Designing an antibody Fv against a DUF465 domain-containing protein

Target, a DUF465 domain-containing protein from Pseudomonadota (residues written without a prefix): MLEHHPLVKEFPEHAETIHNLKETDNHFHKLFNEYETLDKEIFRIEANQEAVTDHDLTNLKKQRRRVKDMLYNQVLQTKEVV

Starting Fv (heavy chain H: and light chain L:, each numbered sequentially): VH: EVQLVESGGGLVQPGGSLRLSCAASEFTFRLYNMSWVRQAPGKGLEWVSVIDMEGSTEYADSVKGRFTISRDNSKNTLYLQMNSLRAEDTGVYYCARSTVLTIDYWGQGTLVTVSS VL: DIQMTQSPSSLSASVGDRVTITCQASQDIGKFLNWYQQKPGKAPKLLIFDASNLQTGVPSRFSASGSGTDFTFTISSLQPEDIATYYCHQLFDYPYTFGQGTRLEIK

Co-folded model of the target and the binder:
């Protein structure tokens, strides 16, 4: 794919919360941007078969997963506290 | 093994300028964030700046407007341009490889001394 | 800015002792906290990431726990090579502050 996988696509039932946090919470916005950068770069490497080490690609994927989990946890916490 | 080698430190007068370089090897440089962290003699660590894979930057308040972090991915090199130097900028400056969650590998540091 | 306060500032212990260092954040930082070791004259080395995860190659006598504002770092049985200053470091929000350090010495 030439497009990244938006966090909204991963968690469609949370789309409104994600959009709100992105606009109103600087920490969430920072992590959201890091997630998008990681996702886009991983896709580019795999789609173009770029010469990177398996260690580098694996490290990017671990980072993407960790940032995704942090974003998700913040979404769940926001839904518990209005 | 990840290698980060800083250079460009030295003695400079207050108000002067200095440019630090960090040569990176043994990893795919463009895929990591890069940071500068400094340590005044006998003191603790102080985060200075970070630059991400897309060139976005952040700075400690104490250096904002005076220091500029940059990277050249074609040369695997991180830079720190330091202007309007003050005595409190004295210390060892470490180049470090960053991820979104850690600063995981550090260079040996280069000493910057700001003194009359 | 997020303040990171370590306790104690310095510590003397014997080989084989259990050593505990604490770090307190001025606001909730989740698990965005790392622990570093700096031996005299050397660059810092990452020991613990995400508050509790041991970095590859770090001996199992090192451990850590915590979340939110209160974090604990432990050496279960102190070794002579553990003489160092230990720092906590938050990556929750800019500026990414360090604790003031805990200097560990052997009696």
């Amino acid at each position: 794919m030439l497009e990244h996988h938006p966090l909204v696509k991963e968690f469609p039932e949370h789309a409104e919360t994600i959009h709100n946090l992105k606009e109103t919470d600087n920490h969430f916005h920072k992590l959201f941007n890091e997630y998008e950068t990681l996702d886009k770069e991983i896709f580019r490497i795999e789609a173009n078969q770029e010469a990177v080490t398996d260690h580098d690609l694996t490290n990017l994927k671990k980072q993407r997963r960790r940032v995704k989990d942090m974003l998700y946890n913040q979404v769940l916490q926001t839904k518990e506290v209005v | 093994e990840v290698q980060l080698v800083e250079s460009g430190g030295g003695l400079v007068q207050p108000g002067g300028s200095l440019r630090l370089s960090c040569a990176a090897s043994e990893f795919t440089f463009r895929l990591y964030n890069m940071s500068w962290v400094r340590q005044a003699p006998g003191k603790g660590l102080e985060w200075v700046s970070v630059i991400d894979m897309e060139g976005s930057t952040e700075y400690a308040d104490s250096v904002k407007g005076r220091f500029t972090i940059s990277r050249d991915n074609s040369k695997n090199t991180l830079y720190l341009q330091m202007n309007s130097l003050r005595a409190e900028d004295t210390g060892v400056y470490y180049c470090a490889r960053s991820t979104v969650l850690t600063i995981d590998y550090w260079g040996q540091g280069t000493l910057v001394t700001v003194s009359s | 800015d997020i303040q990171m306060t370590q306790s104690p500032s310095s510590l003397s212990a014997s080989v084989g002792d259990r050593v505990t260092i604490t770090c307190q954040a001025s606001q909730d930082i989740g698990k965005f906290l790392n622990w570093y070791q700096q031996k005299p004259g050397k660059a810092p080395k990452l020991l613990i990431f995400d508050a509790s995860n041991l970095q590859t190659g770090v001996p199992s006598r090192f451990s850590a726990s915590g979340s939110g504002t209160d974090f604990t770092f432990t050496i279960s049985s102190l070794q002579p090579e553990d003489i160092a200053t230990y720092y906590c470091h938050q990556l929750f929000d800019y500026p990414y502050t360090f604790g003031q350090g805990t200097r560990l010495e052997i009696k």

All complexes of target and binder here are modeled, and the binding outcomes drawn from them are predictions rather than measurements.

1. What does H:L101Y, in CDR-H3, do to the starting design? It is predicted to impair binding severely. H:L101 rests against R66 and M70, whose long side chains offer a leucine nonpolar surface. With tyrosine there, the Fv cannot be placed reliably on the target, so there are no new contacts to interpret. The larger, rigid ring may simply not fit. The starting design remains the parent sequence, the best design so far and the one on which the next mutant is built.

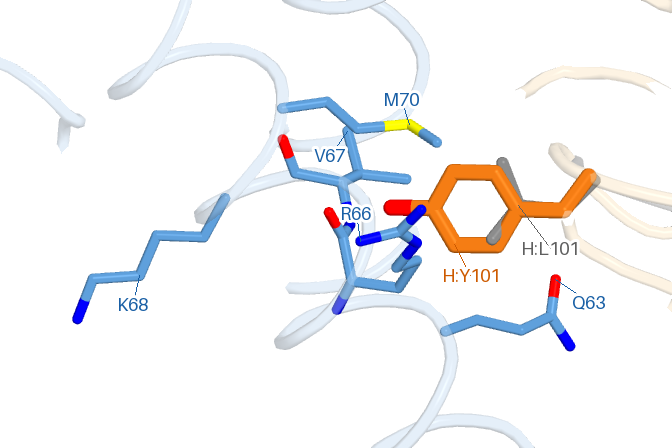
H:L101Y overlaid on the parent's pose near Q63, R66, V67, K68 and M70, with the old side chain gray, the new one orange and target residues blue. Here and below, any dashes link polar atoms that lie close in one sampled model; the text goes by what most predictions agree on, which may be fewer bonds.

2. How does H:E54F + L:K31I + L:F92Y fare? Predicted binding is about the same. In CDR-H2, H:F54 still lies against T37 but gives up the glutamate's hydrogen bond to it and its salt bridge with K40. In CDR-L1, L:I31 meets M70, whereas the lysine only grazes R66. In CDR-L3, L:Y92 keeps the contacts with H27 but lacks the backbone hydrogen bond to K30. Elsewhere, H:M53 reaches E41 and L:F49 reaches R66, so added packing may offset the lost polar bonds. The parent sequence stays.

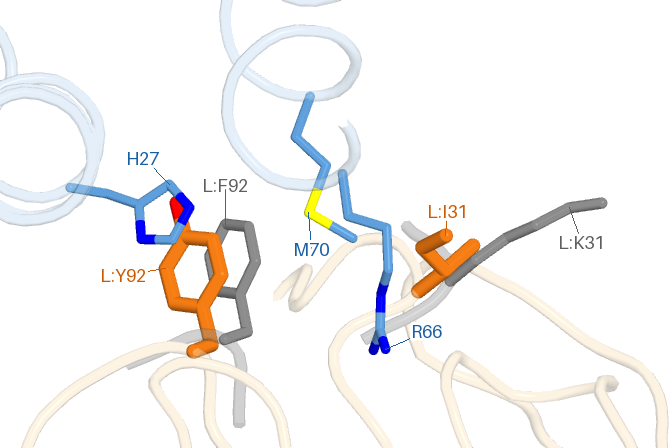
L:F92Y and L:K31I with target residues H27, R66 and M70.

3. What about L:F92Y alone? This mutant is computed to be neutral. Like phenylalanine, the tyrosine sits against H27 and makes backbone hydrogen bonds to H27 and K30, none of which needs its extra hydroxyl. Neighboring L:L91 gains a backbone hydrogen bond to K30, without evident benefit. The replacement is not kept.

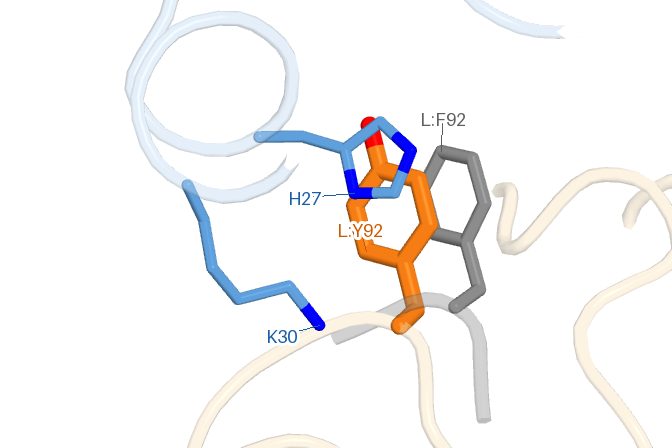
L:F92Y with target residues H27 and K30.

4. What follows from H:E54L? Binding is predicted to stay much as it is. Leucine preserves the packing against T37 but can form neither the hydrogen bond to it nor the salt bridge with K40. Together with the earlier phenylalanine, this suggests that those polar bonds bring little net gain, perhaps because water competes for them. The parent sequence is unchanged.

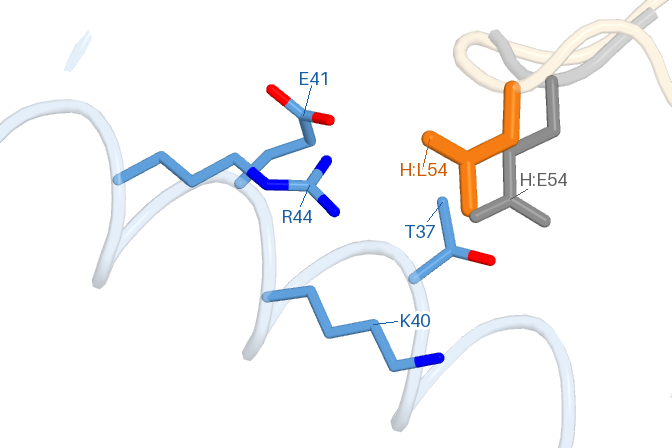
H:E54L with target residues T37, K40, E41 and R44.

5. How does the Fv respond to H:R30Y + H:N33Y + H:V100L? The combination is computed to be unfavorable, and the Fv docks differently. In CDR-H1, the salt bridges from H:R30 to E41 and E50 give way to a tyrosine hydrogen bond to N26, while H:Y33, like the asparagine, has no stable partner. In CDR-H3, H:V100 nestles among E34, Q63 and V67 with a backbone hydrogen bond to Q63, but H:L100 lies against E36, T37 and K40 instead. Lost charge pairing or added bulk could drive the move, and no single replacement can be blamed. None is retained.

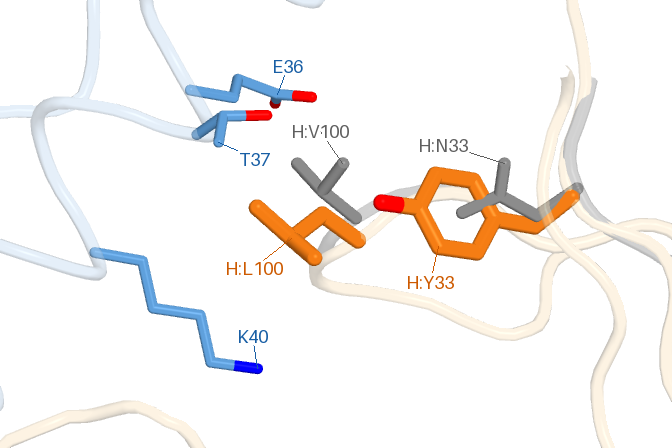
H:V100L and H:N33Y with target residues E36, T37 and K40, the parent overlaid on the mutant's pose.

6. Does H:T99D, in CDR-H3, make a difference? The prediction is essentially unchanged. Aspartate is close to threonine in size and leans on Q63 just as threonine does, and its charge finds no salt-bridge partner in this model. The starting design is still the parent sequence.

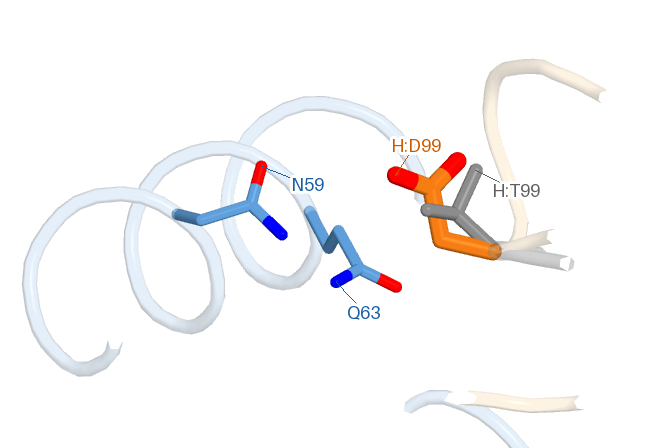
H:T99D with target residues N59 and Q63.

7. What comes of H:Y32K + H:T99D + L:F92Y? This mutant is predicted to improve binding. In CDR-H1, H:K32 only brushes N59, giving up the tyrosine's hydrogen bonds to D56 and N59. H:D99 now hydrogen-bonds to N59 while staying against Q63, and L:Y92 preserves the contacts with H27 and K30. Elsewhere, H:M53 meets E41 and H:V100 gains a backbone hydrogen bond to R66, although H:L101 leaves R66 and H:R30 approaches the similarly charged R44. H:T99D and L:F92Y are each neutral alone, so the gain may come from H:Y32K or from the combination; perhaps removing the tyrosine frees N59 for the aspartate. All three replacements enter the parent sequence.

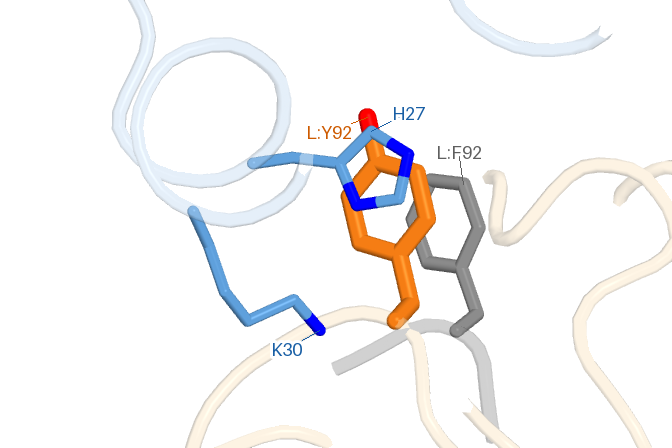
L:F92Y with target residues H27 and K30.

8. What is the effect of L:Y92W + L:D93G + L:Y94N, all in CDR-L3? Together they are predicted to impair binding. Tryptophan holds on to H27 but loses the backbone hydrogen bond to K30. Glycine drops the light contacts of L:D93 with N26, H27 and K30, and asparagine does not reproduce the packing of L:Y94 against K30. The backbone bond from L:L91 to K30 also goes, as does the bond from H:D99 to N59. A looser hold around K30 plausibly outweighs a new salt bridge between H:D99 and R66. The mutant is set aside.

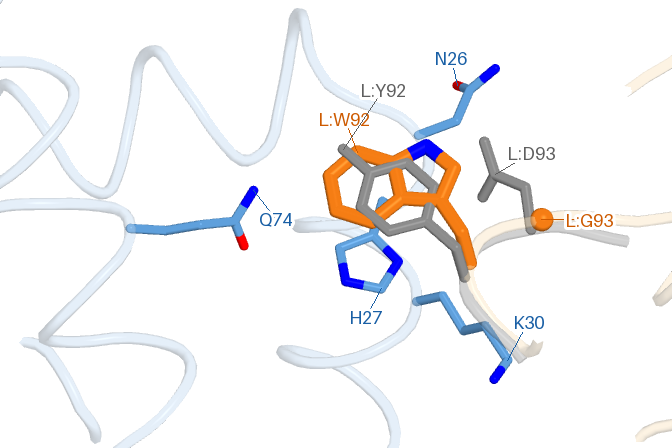
L:Y92W and L:D93G with target residues N26, H27, K30 and Q74.

9. How does H:L101Y + L:Y94Q + L:Y96N compare with the parent sequence? It is computed to be strongly unfavorable. H:L101 lies against the target's hydrophobic L31 and M70, whereas the tyrosine lies against R66. In CDR-L3, L:Q94 hardly reaches K30, and L:N96 loses the tyrosine's hydrogen bond to it. Hydrogen bonds from H:V100 and H:T102 to R66 vanish too. The result agrees with that of H:L101Y alone, though the light-chain replacements may share responsibility. Nothing is carried forward.

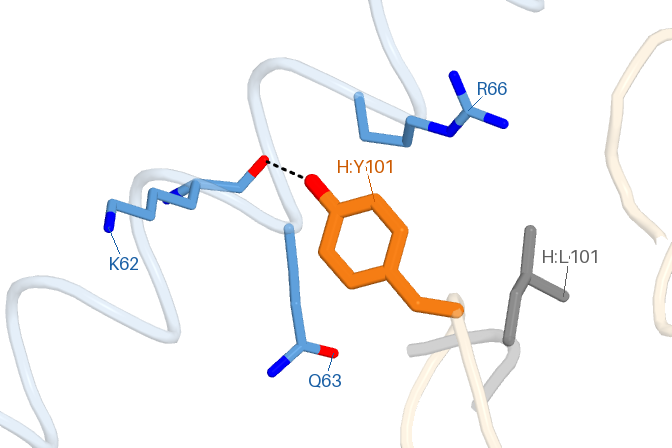
H:L101Y with target residues K62, Q63 and R66, the parent overlaid on the mutant's pose.

10. What happens with H:L31K + H:V100Y + L:D93S? Binding is predicted to be greatly impaired. In the parent sequence, H:L31 of CDR-H1 fits against E41, D56 and L60, H:V100 fits against E34 and V67, and L:D93 skims N26, H27 and K30. The mutant has no trustworthy docked arrangement, so its contacts are unknown. Burying a lysine's charge or forcing a ring into a valine's space could each be costly, but the effects cannot be separated. The parent sequence stands.

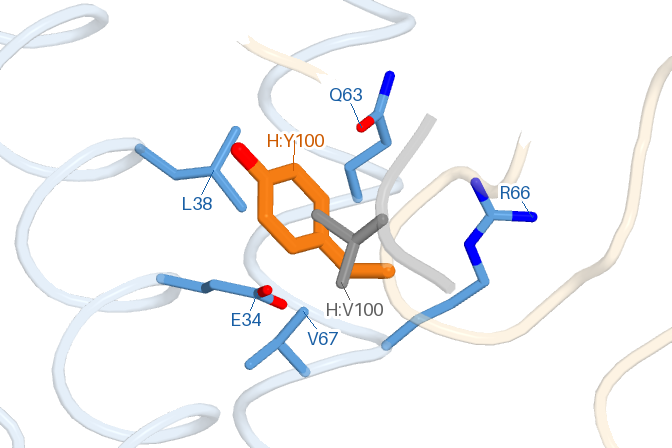
H:V100Y with target residues E34, L38, Q63, R66 and V67.

11. What does L:Y92Q do on its own? This replacement is computed to be highly unfavorable. Glutamine retains the backbone hydrogen bond to H27 but loses both the ring's packing against that histidine and the backbone bond to K30. The Fv shifts, L:F32 also parts from H27, and a new salt bridge from H:E58 to K30 does not compensate. Since phenylalanine and tyrosine perform alike here, the aromatic ring seems to matter more than the hydroxyl. L:Y92 stays.

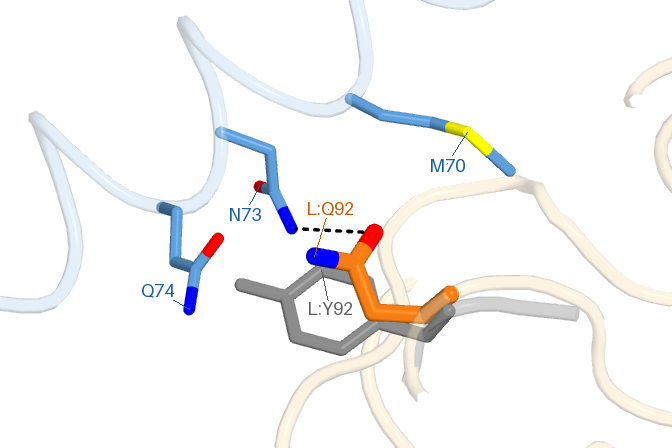
L:Y92Q with target residues M70, N73 and Q74, the parent overlaid on the mutant's pose.

12. And how does H:D99Y turn out? It is predicted to impair binding sharply. The local contacts do not explain this, since tyrosine keeps the hydrogen bond to N59 and lies against both N59 and Q63. The losses are elsewhere: H:L31 leaves D56, H:L101 leaves M70, and H:V100 loses its backbone bond to R66. A position that accepts the small threonine and aspartate may take a ring only by displacing its neighbors. The parent sequence keeps H:D99.

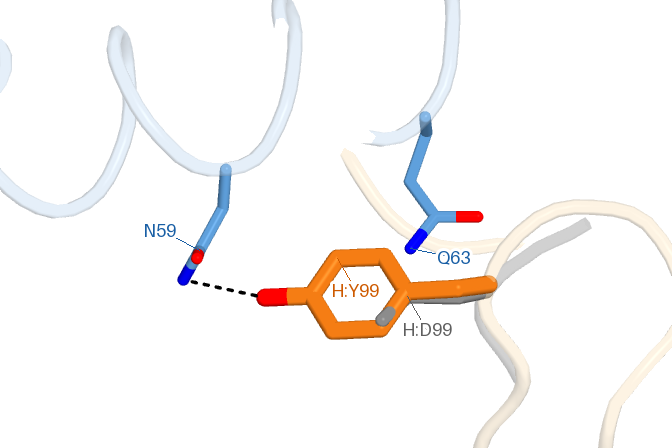
H:D99Y with target residues N59 and Q63.

13. Where does H:T28Y, in CDR-H1, lead? The computed effect is unfavorable. Threonine hydrogen-bonds to D56, whereas the longer tyrosine bonds to E50 in a target loop and rests on V52 and D56. Meanwhile H:L31 loses its packing against E41 and D56. The ring's new contacts apparently do not repay the disturbance to the existing fit, and H:T28 remains.

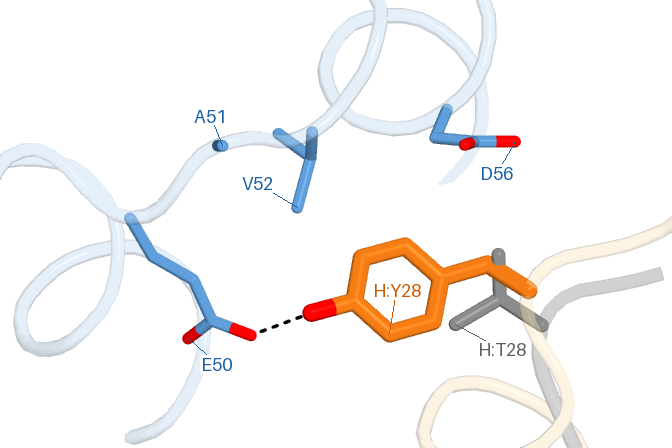
H:T28Y with target residues E50, A51, V52 and D56.

14. What results from L:Y96D, in CDR-L3? The replacement is computed to be favorable. Its direct contacts do not show why, as the tyrosine's hydrogen bond to K30 is lost and aspartate only grazes that lysine. Across the interface, however, H:N33 gains a hydrogen bond to E34, H:M53 meets L38 and H:L101 returns to R66, while CDR-H3 gives up hydrogen bonds to N59 and R66. The smaller residue may let the heavy chain settle better, and its negative charge may suit nearby K30 even without a salt bridge. L:Y96D joins the parent sequence.

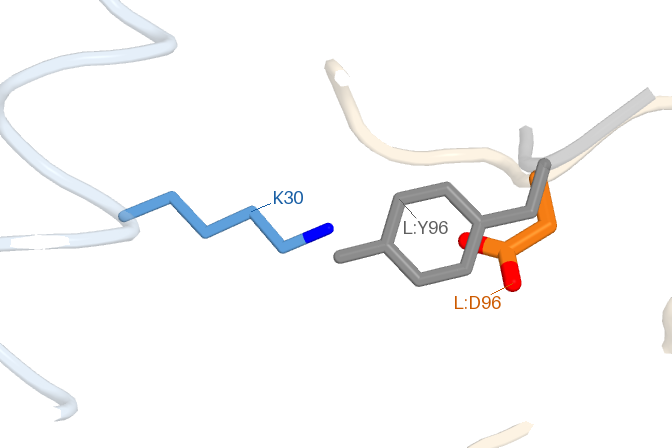
L:Y96D with target residue K30.

15. How does L:F32A + L:Y92T + L:Y94F perform? This mutant is predicted to impair binding heavily. In CDR-L1, L:F32 spans the target's H27, L31 and M70, and alanine makes no lasting contact with any of them. L:T92 keeps the contacts with H27, and L:F94 stays against K30. Farther off, H:N33 loses E34, and H:M53 loses T37 and L38. Removing the L:F32 ring is a likely cause, but it is not tested alone, and L:Y92 loses its ring as well. The parent sequence is retained.

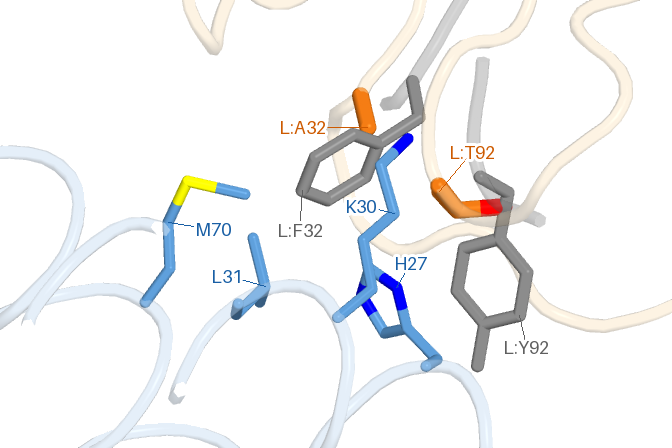
L:Y92T and L:F32A with target residues H27, K30, L31 and M70.

16. What does H:K32Y + H:E54L + H:G55S bring? The combination is computed to be roughly neutral. H:K32 has no stable target contact in the parent sequence, and the restored tyrosine only brushes N59. In CDR-H2, H:L54 keeps T37 and adds packing against K40, H:S55 is as unengaged as the glycine, and H:D52 gains a hydrogen bond to T37. These positions appear tolerant, and H:K32 does not look essential in this background. The mutant is not adopted.

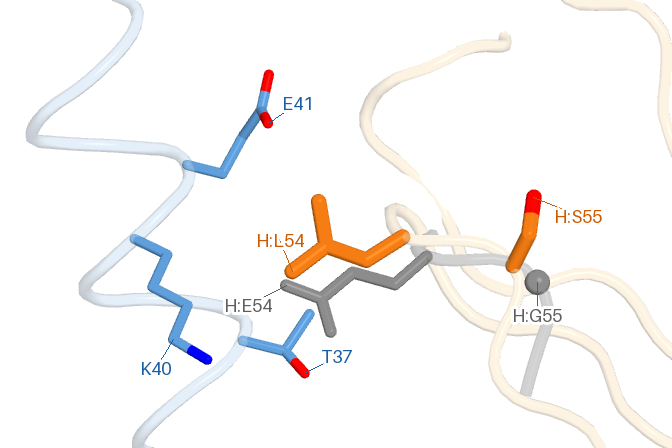
H:E54L and H:G55S with target residues T37, K40 and E41.

The best design overall carries H:Y32K + H:T99D + L:F92Y + L:Y96D. It is predicted to bind far better than the starting Fv, and its interface is modeled with confidence.

Final sequence: VH: EVQLVESGGGLVQPGGSLRLSCAASEFTFRLKNMSWVRQAPGKGLEWVSVIDMEGSTEYADSVKGRFTISRDNSKNTLYLQMNSLRAEDTGVYYCARSDVLTIDYWGQGTLVTVSS VL: DIQMTQSPSSLSASVGDRVTITCQASQDIGKFLNWYQQKPGKAPKLLIFDASNLQTGVPSRFSASGSGTDFTFTISSLQPEDIATYYCHQLYDYPDTFGQGTRLEIK

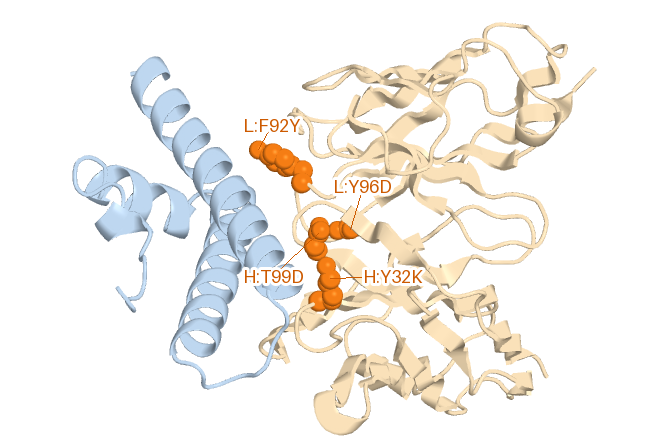
The whole final complex, with the target pale blue, the binder pale orange and the side chains that differ from the start as orange spheres.

Against this target, the predictions favor aromatic rings at L:F32 and L:Y92, with the first covering H27, L31 and M70 and the second lying against H27. Beside them, L:Y94 rests on K30, and the CDR-L3 backbone hydrogen-bonds to H27 and K30. On the heavy chain, they favor nonpolar side chains of modest size: H:L31 against E41, D56 and L60, H:V100 against E34, and H:L101 against R66 and M70. Of these, only H:L101 is tested alone. H:M53, which is never replaced, adds packing along T37, L38 and E41.

Polar contacts complete the modeled interface. The short H:T28 bonds to D56, H:N33 bonds to E34, positive H:R30 pairs with E41 and E50, and negative L:D50 pairs with R66. Aspartate is favored over tyrosine at both H:99 and L:96, while H:54 tolerates acidic or hydrophobic side chains.

The predictions argue against tyrosine at H:28, H:99 or H:101, against stripping the rings from around H27 and, less directly, against enlarging H:V100 or putting a charge at H:31. They favor side chains that preserve the fit of the whole interface over those that add local contacts at their neighbors' expense.